The target was an archaeal protein with an Alba-like domain, a fold associated with DNA and RNA binding. Its site comprised exposed strands, their flanking loops and neighbouring helix positions, which an 82-residue helical minibinder engaged mainly through its second helix.

Target sequence: MRTIYVGRKPVHAYVAAVLRAMQDGDRDVEIVARGNSMRTAIDTAEICRRRNGNIAGNLPPEMFNRGVEIGTEEMQMDDKVRVLSYVKIHLEGIGDMPDDSEE

Starting binder: SQEEEFLRRLRESRPEFRRRLRDAARRSGMSEEDFEDYIDNLQFNIYHIFLDELKRNPRMSERDKERIIQEGLEEAEEELRQ

Modelled complex:
């Protein structure tokens, strides 16, 4: 399963990353975000699931949200424990990749 | 353990992360609080990239660990340049 870590890029960059992963054959993709990136991750997942727009329209014909995990992760950073909430969204694409070629 | 060694490297790298990312973060409009949160998020992501790679290469070298950290930092520099 391919993991996509969401940062501060525009949503369309992460939609493109999902598409590239599935074009590469990774039909199960996990979108992961922490803190202020969570909204972008949710928007990315929904655009992909709905196959909405030029980029996401090239995803497999059936796109599923297979599950959402929320939680908290702690990491010892110097003398402090850093604590961030996270979301993980599992998408699966089923069916043959769309083909733009004319026949 | 491999994990404890990586976390130590990651913690020790934080001054370099601040130094290399600060100007771009300021230009993008981040407050100091948002900048520290950005670095936290970035280092959590780098740690998980390491964990994924460790599954594929349980005997990764110390050079591999340093590469993972530097690649994460370079990606953040590119991200903030936009």
């Amino acid at each position: 399963m391919r993991t996509i870590y969401v940062g501060r890029k525009p949503v369309h960059a992460y939609v493109a990353a999902v598409l590239r992963a599935m074009q590469d054959g990774d039909r199960d993709v996990e979108i992961v975000a922490r803190g202020n990136s969570m909204r972008t991750a949710i928007d990315t997942a929904e655009i992909c699931r709905r196959r909405n727009g030029n980029i996401a329209g090239n995803l497999p014909p059936e796109m599923f949200n297979r599950g959402v995990e929320i939680g908290t992760e702690e990491m010892q950073m110097d003398d402090k424990v850093r604590v961030l909430s996270y979301v993980k969204i599992h998408l699966e694409g089923i069916g043959d990749m769309p083909d733009d070629s004319e026949e | 353990s491999q994990e404890e060694e990586f976390l130590r490297r990651l913690r020790e790298s934080r001054p370099e992360f601040r130094r290399r990312l600060r100007d771009a973060a300021r230009r993008s409009g981040m407050s100091e609080e948002d900048f520290e949160d950005y670095i936290d998020n970035l280092q959590f992501n780098i740690y998980h990239i390491f964990l994924d790679e460790l599954k594929r290469n349980p005997r990764m070298s110390e050079r591999d660990k340093e590469r993972i950290i530097q690649e994460g930092l370079e990606e953040a520099e590119e991200e903030l340049r936009q």

All structures and binding outcomes were computed rather than measured. Each candidate was made from the incumbent, the best design so far. Residues belong to the binder unless identified as the target's.

## Candidate 1

The substitution p.Asn45Tyr replaced a helix 2 asparagine that lay against target Tyr5 and hydrogen-bonded to target Arg34. Predicted affinity decreased sharply, and no reliable complex emerged. The bulky ring probably could not fit where the small amide had bonded.

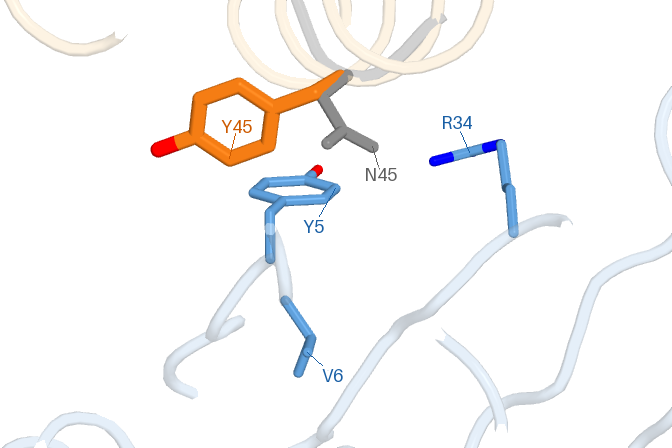
The p.Asn45Tyr variant overlaid on the earlier pose, with the old side chain gray, the new one orange, and target Tyr5, Val6 and Arg34 blue. Only one of the repeated predictions is pictured each time, with dashes for its possible hydrogen bonds; some don't hold up in repeat predictions, and the text doesn't count them.

## Candidate 2

Further along helix 2, p.His48Pro removed a histidine that touched target Tyr5 and hydrogen-bonded to target Arg34 and Glu73. Predicted binding was much weaker, with the binder's placement uncertain. Proline lacks those bonding groups and probably also distorted the helix.

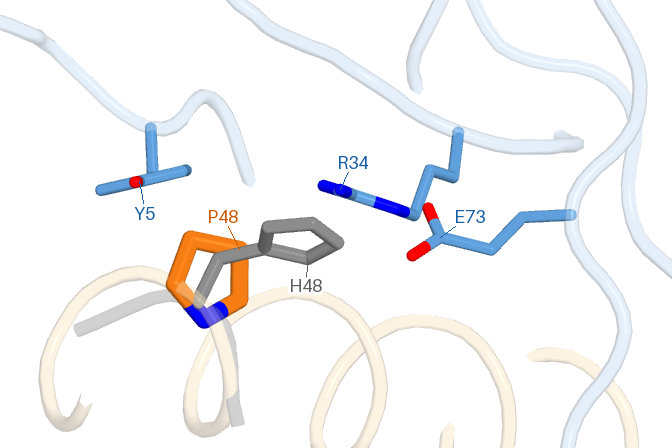
The p.His48Pro site with target Tyr5, Arg34 and Glu73.

## Candidate 3

Here p.His48Tyr changed the same histidine, while p.Asp40Leu replaced a helix 2 aspartate salt-bridged to target Arg82. The predicted effect was negative, and the geometry was unresolved. Either the lost charge pair or the larger ring could have been responsible.

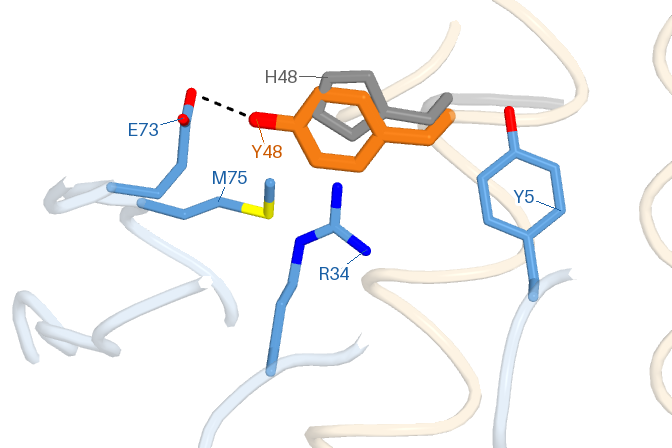
The p.His48Tyr site with target Tyr5, Arg34, Glu73 and Met75.

## Candidate 4

This candidate combined p.Leu7Gln, p.Asn41Arg and p.Phe44Leu. Leu7 in helix 1 had touched target Met75. In helix 2, Asn41 had hydrogen-bonded to target Ser37, and Phe44 had covered a patch including target Arg34, Met75 and Leu84. Predicted affinity decreased greatly, leaving no dependable pose. Lost packing or repulsion between Arg41 and target Arg34 was plausible, but neither was isolated.

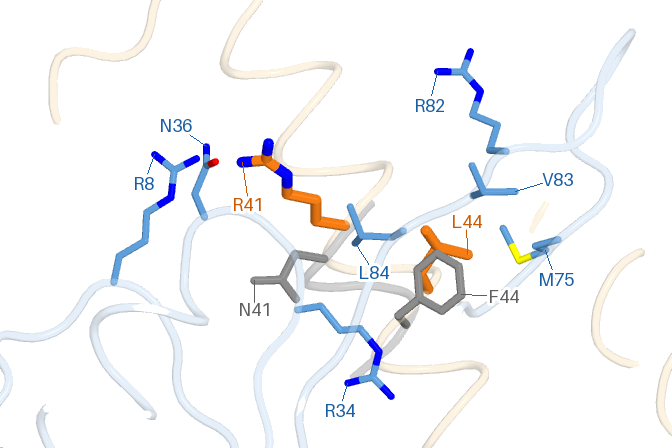
The p.Phe44Leu and p.Asn41Arg sites with target Arg34, Asn36, Met75 and Leu84.

## Candidate 5

In helix 3, p.Glu75Asp shortened a side chain salt-bridged to target Lys9. Predicted binding was essentially unchanged, so the incumbent stayed. Asp75 made no persistent contact, while Arg11 gained a salt bridge to target Asp78. The original bridge was apparently dispensable or compensated for.

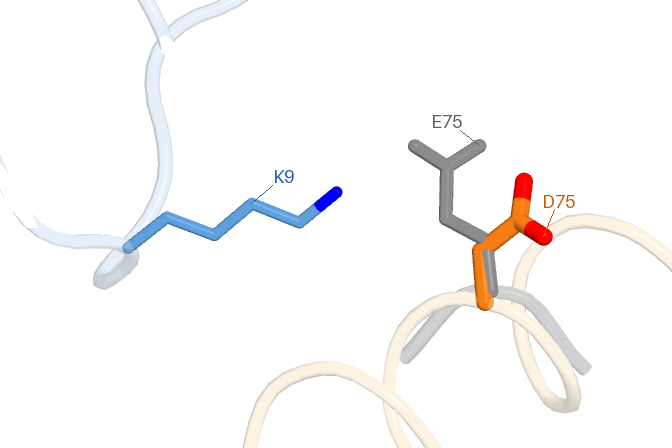
The p.Glu75Asp site with target Lys9.

## Candidate 6

The substitution p.Glu79Gln neutralized a helix 3 glutamate that rested on target Gly7, Arg8 and Lys9, hydrogen-bonding to the target's Arg8 backbone and Tyr14. The candidate was expected to be a weaker binder and could not be placed reliably. A carboxylate probably suited this basic loop better than an amide.

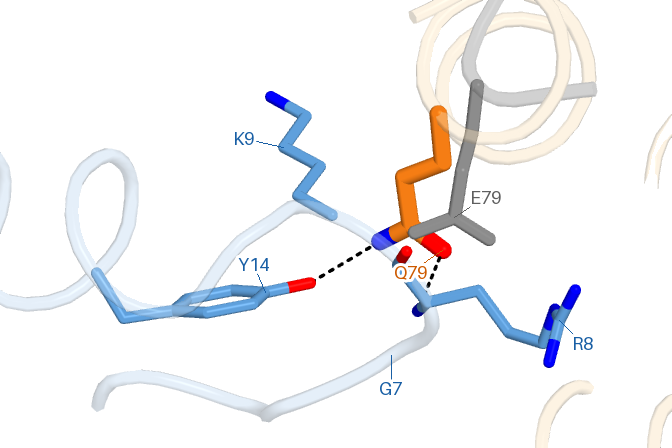
The p.Glu79Gln site with target Gly7, Arg8, Lys9 and Tyr14.

## Candidate 7

Together, p.Arg11His, p.Asp40Tyr and p.Asn45Leu altered a helix 1 contact with target Met77, the salt bridge to target Arg82 and a hydrogen bond to target Arg34. The predicted effect was strongly negative, with no trustworthy arrangement. Removing polar partners of both target arginines may have contributed.

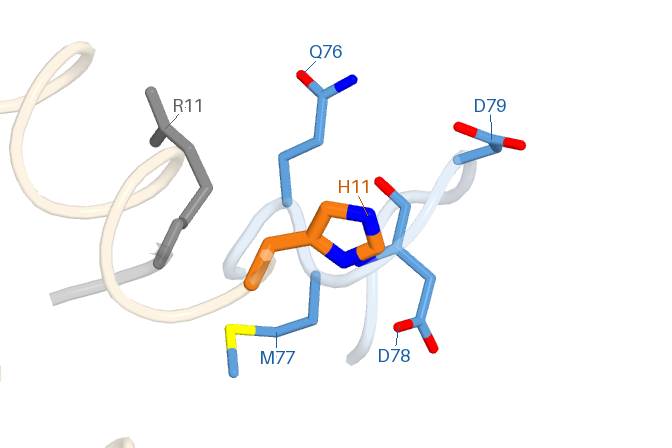
The p.Arg11His site with target Gln76, Met77, Asp78 and Asp79.

## Candidate 8

With p.Phe44Met, a flexible chain replaced the ring contacting target Arg34, Glu73, Glu74, Met75, Arg82 and Leu84. Predicted affinity increased, and this became the incumbent. Met44 retained target Arg34, Glu73, Met75 and Leu84 as neighbours, Asp40 reached target Leu84, and Arg18 no longer sat near the similarly charged target Arg82. Methionine probably conformed better to the surface while remaining hydrophobic.

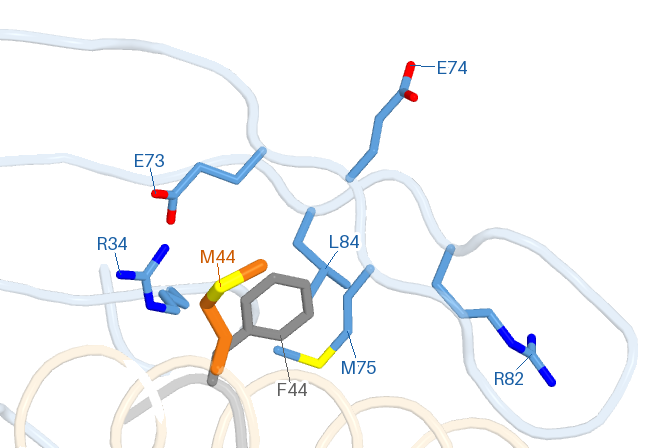
The p.Phe44Met site with target Arg34, Glu73, Met75 and Leu84.

## Candidate 9

Next door, p.Gln43Phe replaced a glutamine that only grazed target Met75 and Met77. Predicted binding was weaker. Phe43 settled against target Met77, a reasonable hydrophobic pairing that did not explain the decline.

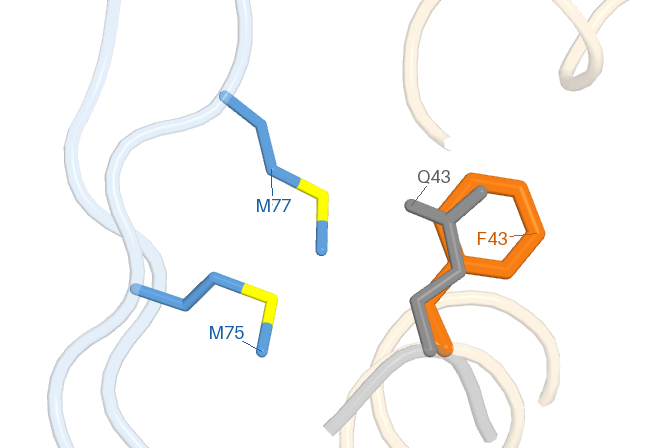
The p.Gln43Phe site with target Met75 and Met77.

## Candidate 10

The substitutions p.Gln43Leu, p.Met44Arg and p.His48Asp changed that glutamine, the central methionine and the histidine bonded to target Glu73. Predicted affinity decreased steeply, and no convincing complex formed. Arg44 may have repelled target Arg34, and Asp48 target Glu73, although their effects could not be separated.

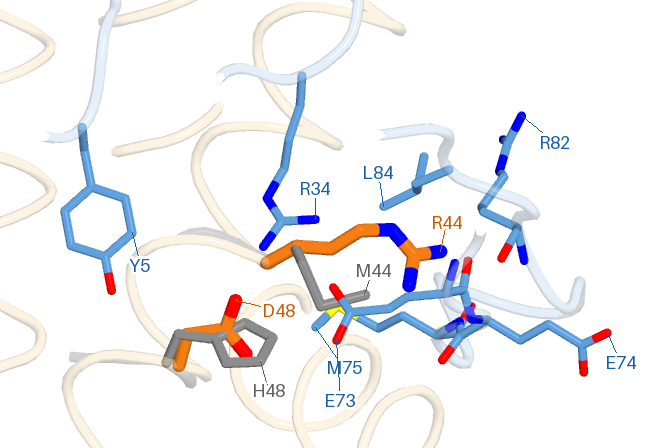
The p.Met44Arg and p.His48Asp sites overlaid on the earlier pose, with target Tyr5, Arg34, Glu73 and Met75.

## Candidate 11

Alone, p.His48Phe replaced the histidine contacting target Tyr5 and Glu73. This was expected to be a much weaker binder, and its position was uncertain. Phenylalanine kept an aromatic ring but could not hydrogen-bond to target Glu73, suggesting that histidine's polarity mattered.

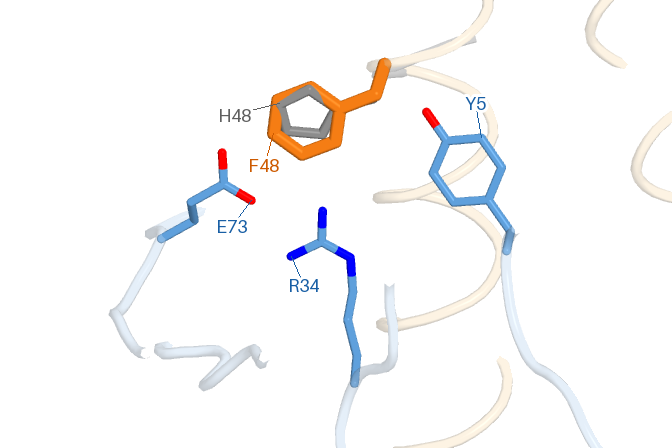
The p.His48Phe variant overlaid on the earlier pose, with target Tyr5, Arg34 and Glu73.

## Candidate 12

Here p.Met30Leu changed a loop residue touching target Arg8, and p.Asp37Glu lengthened a helix 2 residue without lasting contacts. The predicted effect was positive, and both were carried forward. Leu30 kept its contact, while Glu37 touched target Leu84 and hydrogen-bonded to the backbone and side chain of target Asn36. Asp34 also bonded to target Asn36, and Asn41 to target Arg34. Glutamate's reach plausibly organized this network, though neither substitution was tested alone.

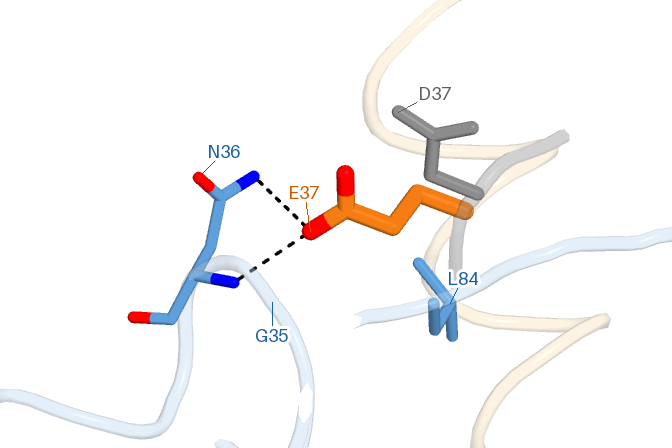
The p.Asp37Glu site with target Gly35, Asn36 and Leu84.

## Candidate 13

In helix 1, p.Arg11Tyr replaced an arginine lying against target Met77 and Asp78. Predicted binding was far weaker. Tyr11 retained only target Met77, and Asp34 and Glu37 lost their hydrogen bonds to target Asn36. A flexible cation beside the acidic target loop may have helped orient the whole binder.

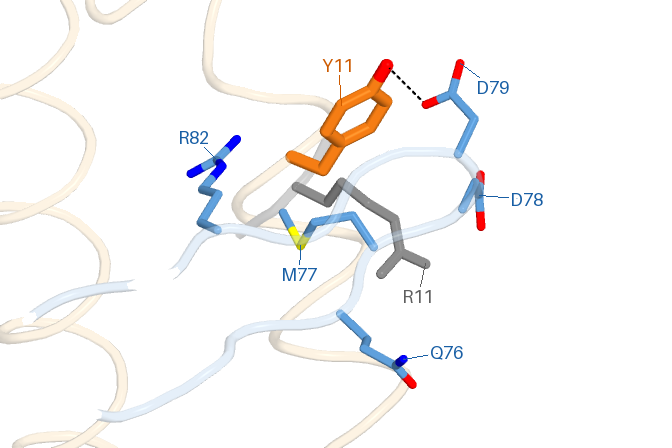
The p.Arg11Tyr site with target Met77, Asp78, Asp79 and Arg82.

## Candidate 14

The substitutions p.Met60Ile, in a loop, and p.Glu66Arg, in helix 3, changed residues with no sustained target contact. Predicted affinity decreased markedly, and the binding mode became uncertain. The contacts offered no explanation, although the binder's own fold may have suffered.

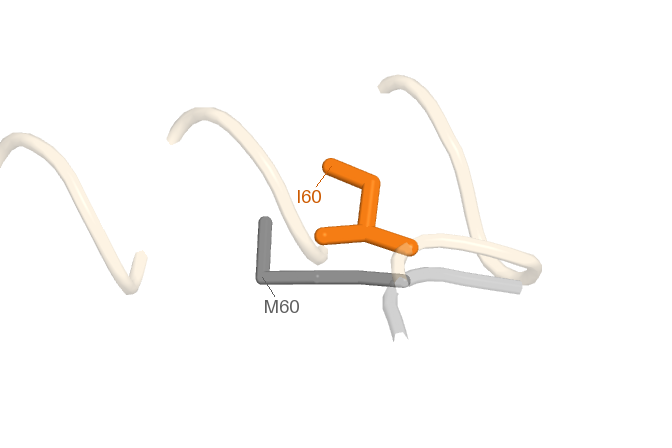
The p.Met60Ile site overlaid on the earlier pose, with no target residue near enough to draw.

## Candidate 15

This candidate joined p.Ser28Gln, p.Glu33Asp and p.Gln43Phe. Ser28 in helix 1 had brushed target Arg8, Glu33 in helix 2 had lacked a regular partner, and Gln43 had touched target Met77. The predicted effect was neutral, and the incumbent remained. Gln28 hydrogen-bonded to target Arg8, Asp33 stayed unengaged and Phe43 met target Met77. An added hydrogen bond thus did not guarantee a net gain.

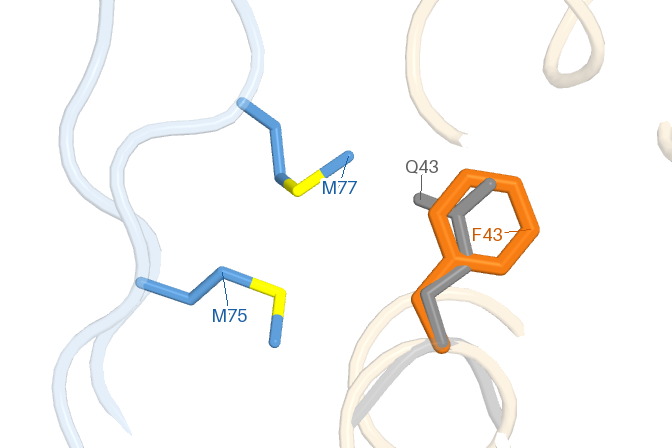
The p.Gln43Phe site with target Met75 and Met77.

## Candidate 16

Here p.Gln43Phe, at the contact with target Met77, accompanied p.Arg18Glu in helix 1 and p.Ile46Thr in helix 2, both at positions without stable target contacts. Predicted binding was stronger, and all three entered the incumbent. Phe43 lay against target Met77, while Glu18 and Thr46 remained unengaged. Glu36 gained a salt bridge to target Arg82, and Leu7 left target Met75. Reduced positive charge near target Arg82 may have helped. Phe43, unfavourable alone in an earlier background, could not be given the credit.

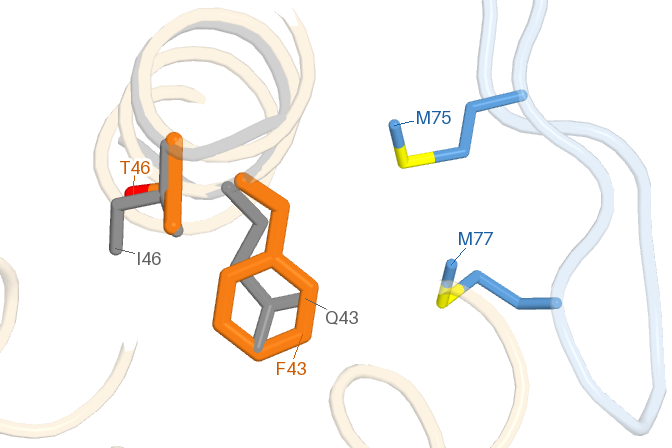
The p.Gln43Phe and p.Ile46Thr sites with target Met75 and Met77.

## Candidate 17

The substitution p.His48Glu put an acid in place of the histidine bonded to target Glu73. Predicted affinity decreased greatly. Glu48 hydrogen-bonded to target Tyr5 and formed salt bridges with target Arg34 and Lys88, but sat near target Glu73, while Asn41 lost its bond to target Arg34. Repulsion between the acids and the disturbed network probably outweighed the gains.

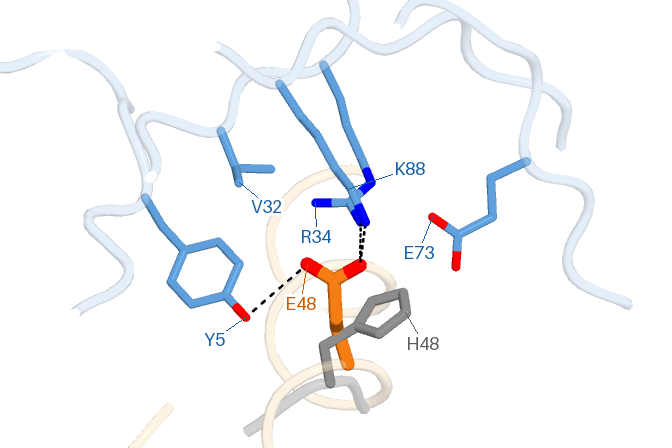
The p.His48Glu site with target Tyr5, Arg34, Glu73 and Lys88.

## The resulting design

Candidate 16 was best overall, with far stronger predicted binding than the start. It carried p.Arg18Glu, p.Met30Leu, p.Asp37Glu, p.Gln43Phe, p.Phe44Met and p.Ile46Thr.

Final sequence: SQEEEFLRRLRESRPEFERRLRDAARRSGLSEEDFEEYIDNLFMNTYHIFLDELKRNPRMSERDKERIIQEGLEEAEEELRQ

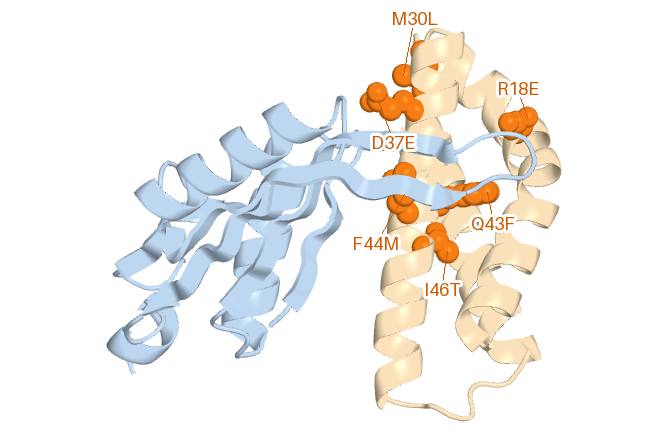
The final complex, with the target pale blue, the binder pale orange and substituted side chains as orange spheres.

The predictions favoured a flexible hydrophobic residue at position 44, against target Met75 and Leu84, surrounded by well-matched polar groups: His48 for target Glu73, and the small amides Asn41 and Asn45 for target Arg34. At the edges, they favoured Arg11 beside target Asp78 and Glu79 against the basic loop around target Arg8. Glu37 reaching target Asn36 and acids at positions 36 and 40 facing target Arg82 completed the pattern, although their support came only from combined substitutions.

The predictions disfavoured a bulky ring at position 45, tyrosine at 11, neutralization of Glu79 and every tested replacement of His48. Candidates placing arginine near target Arg34 also fared poorly, and even changes away from the interface could greatly weaken predicted binding.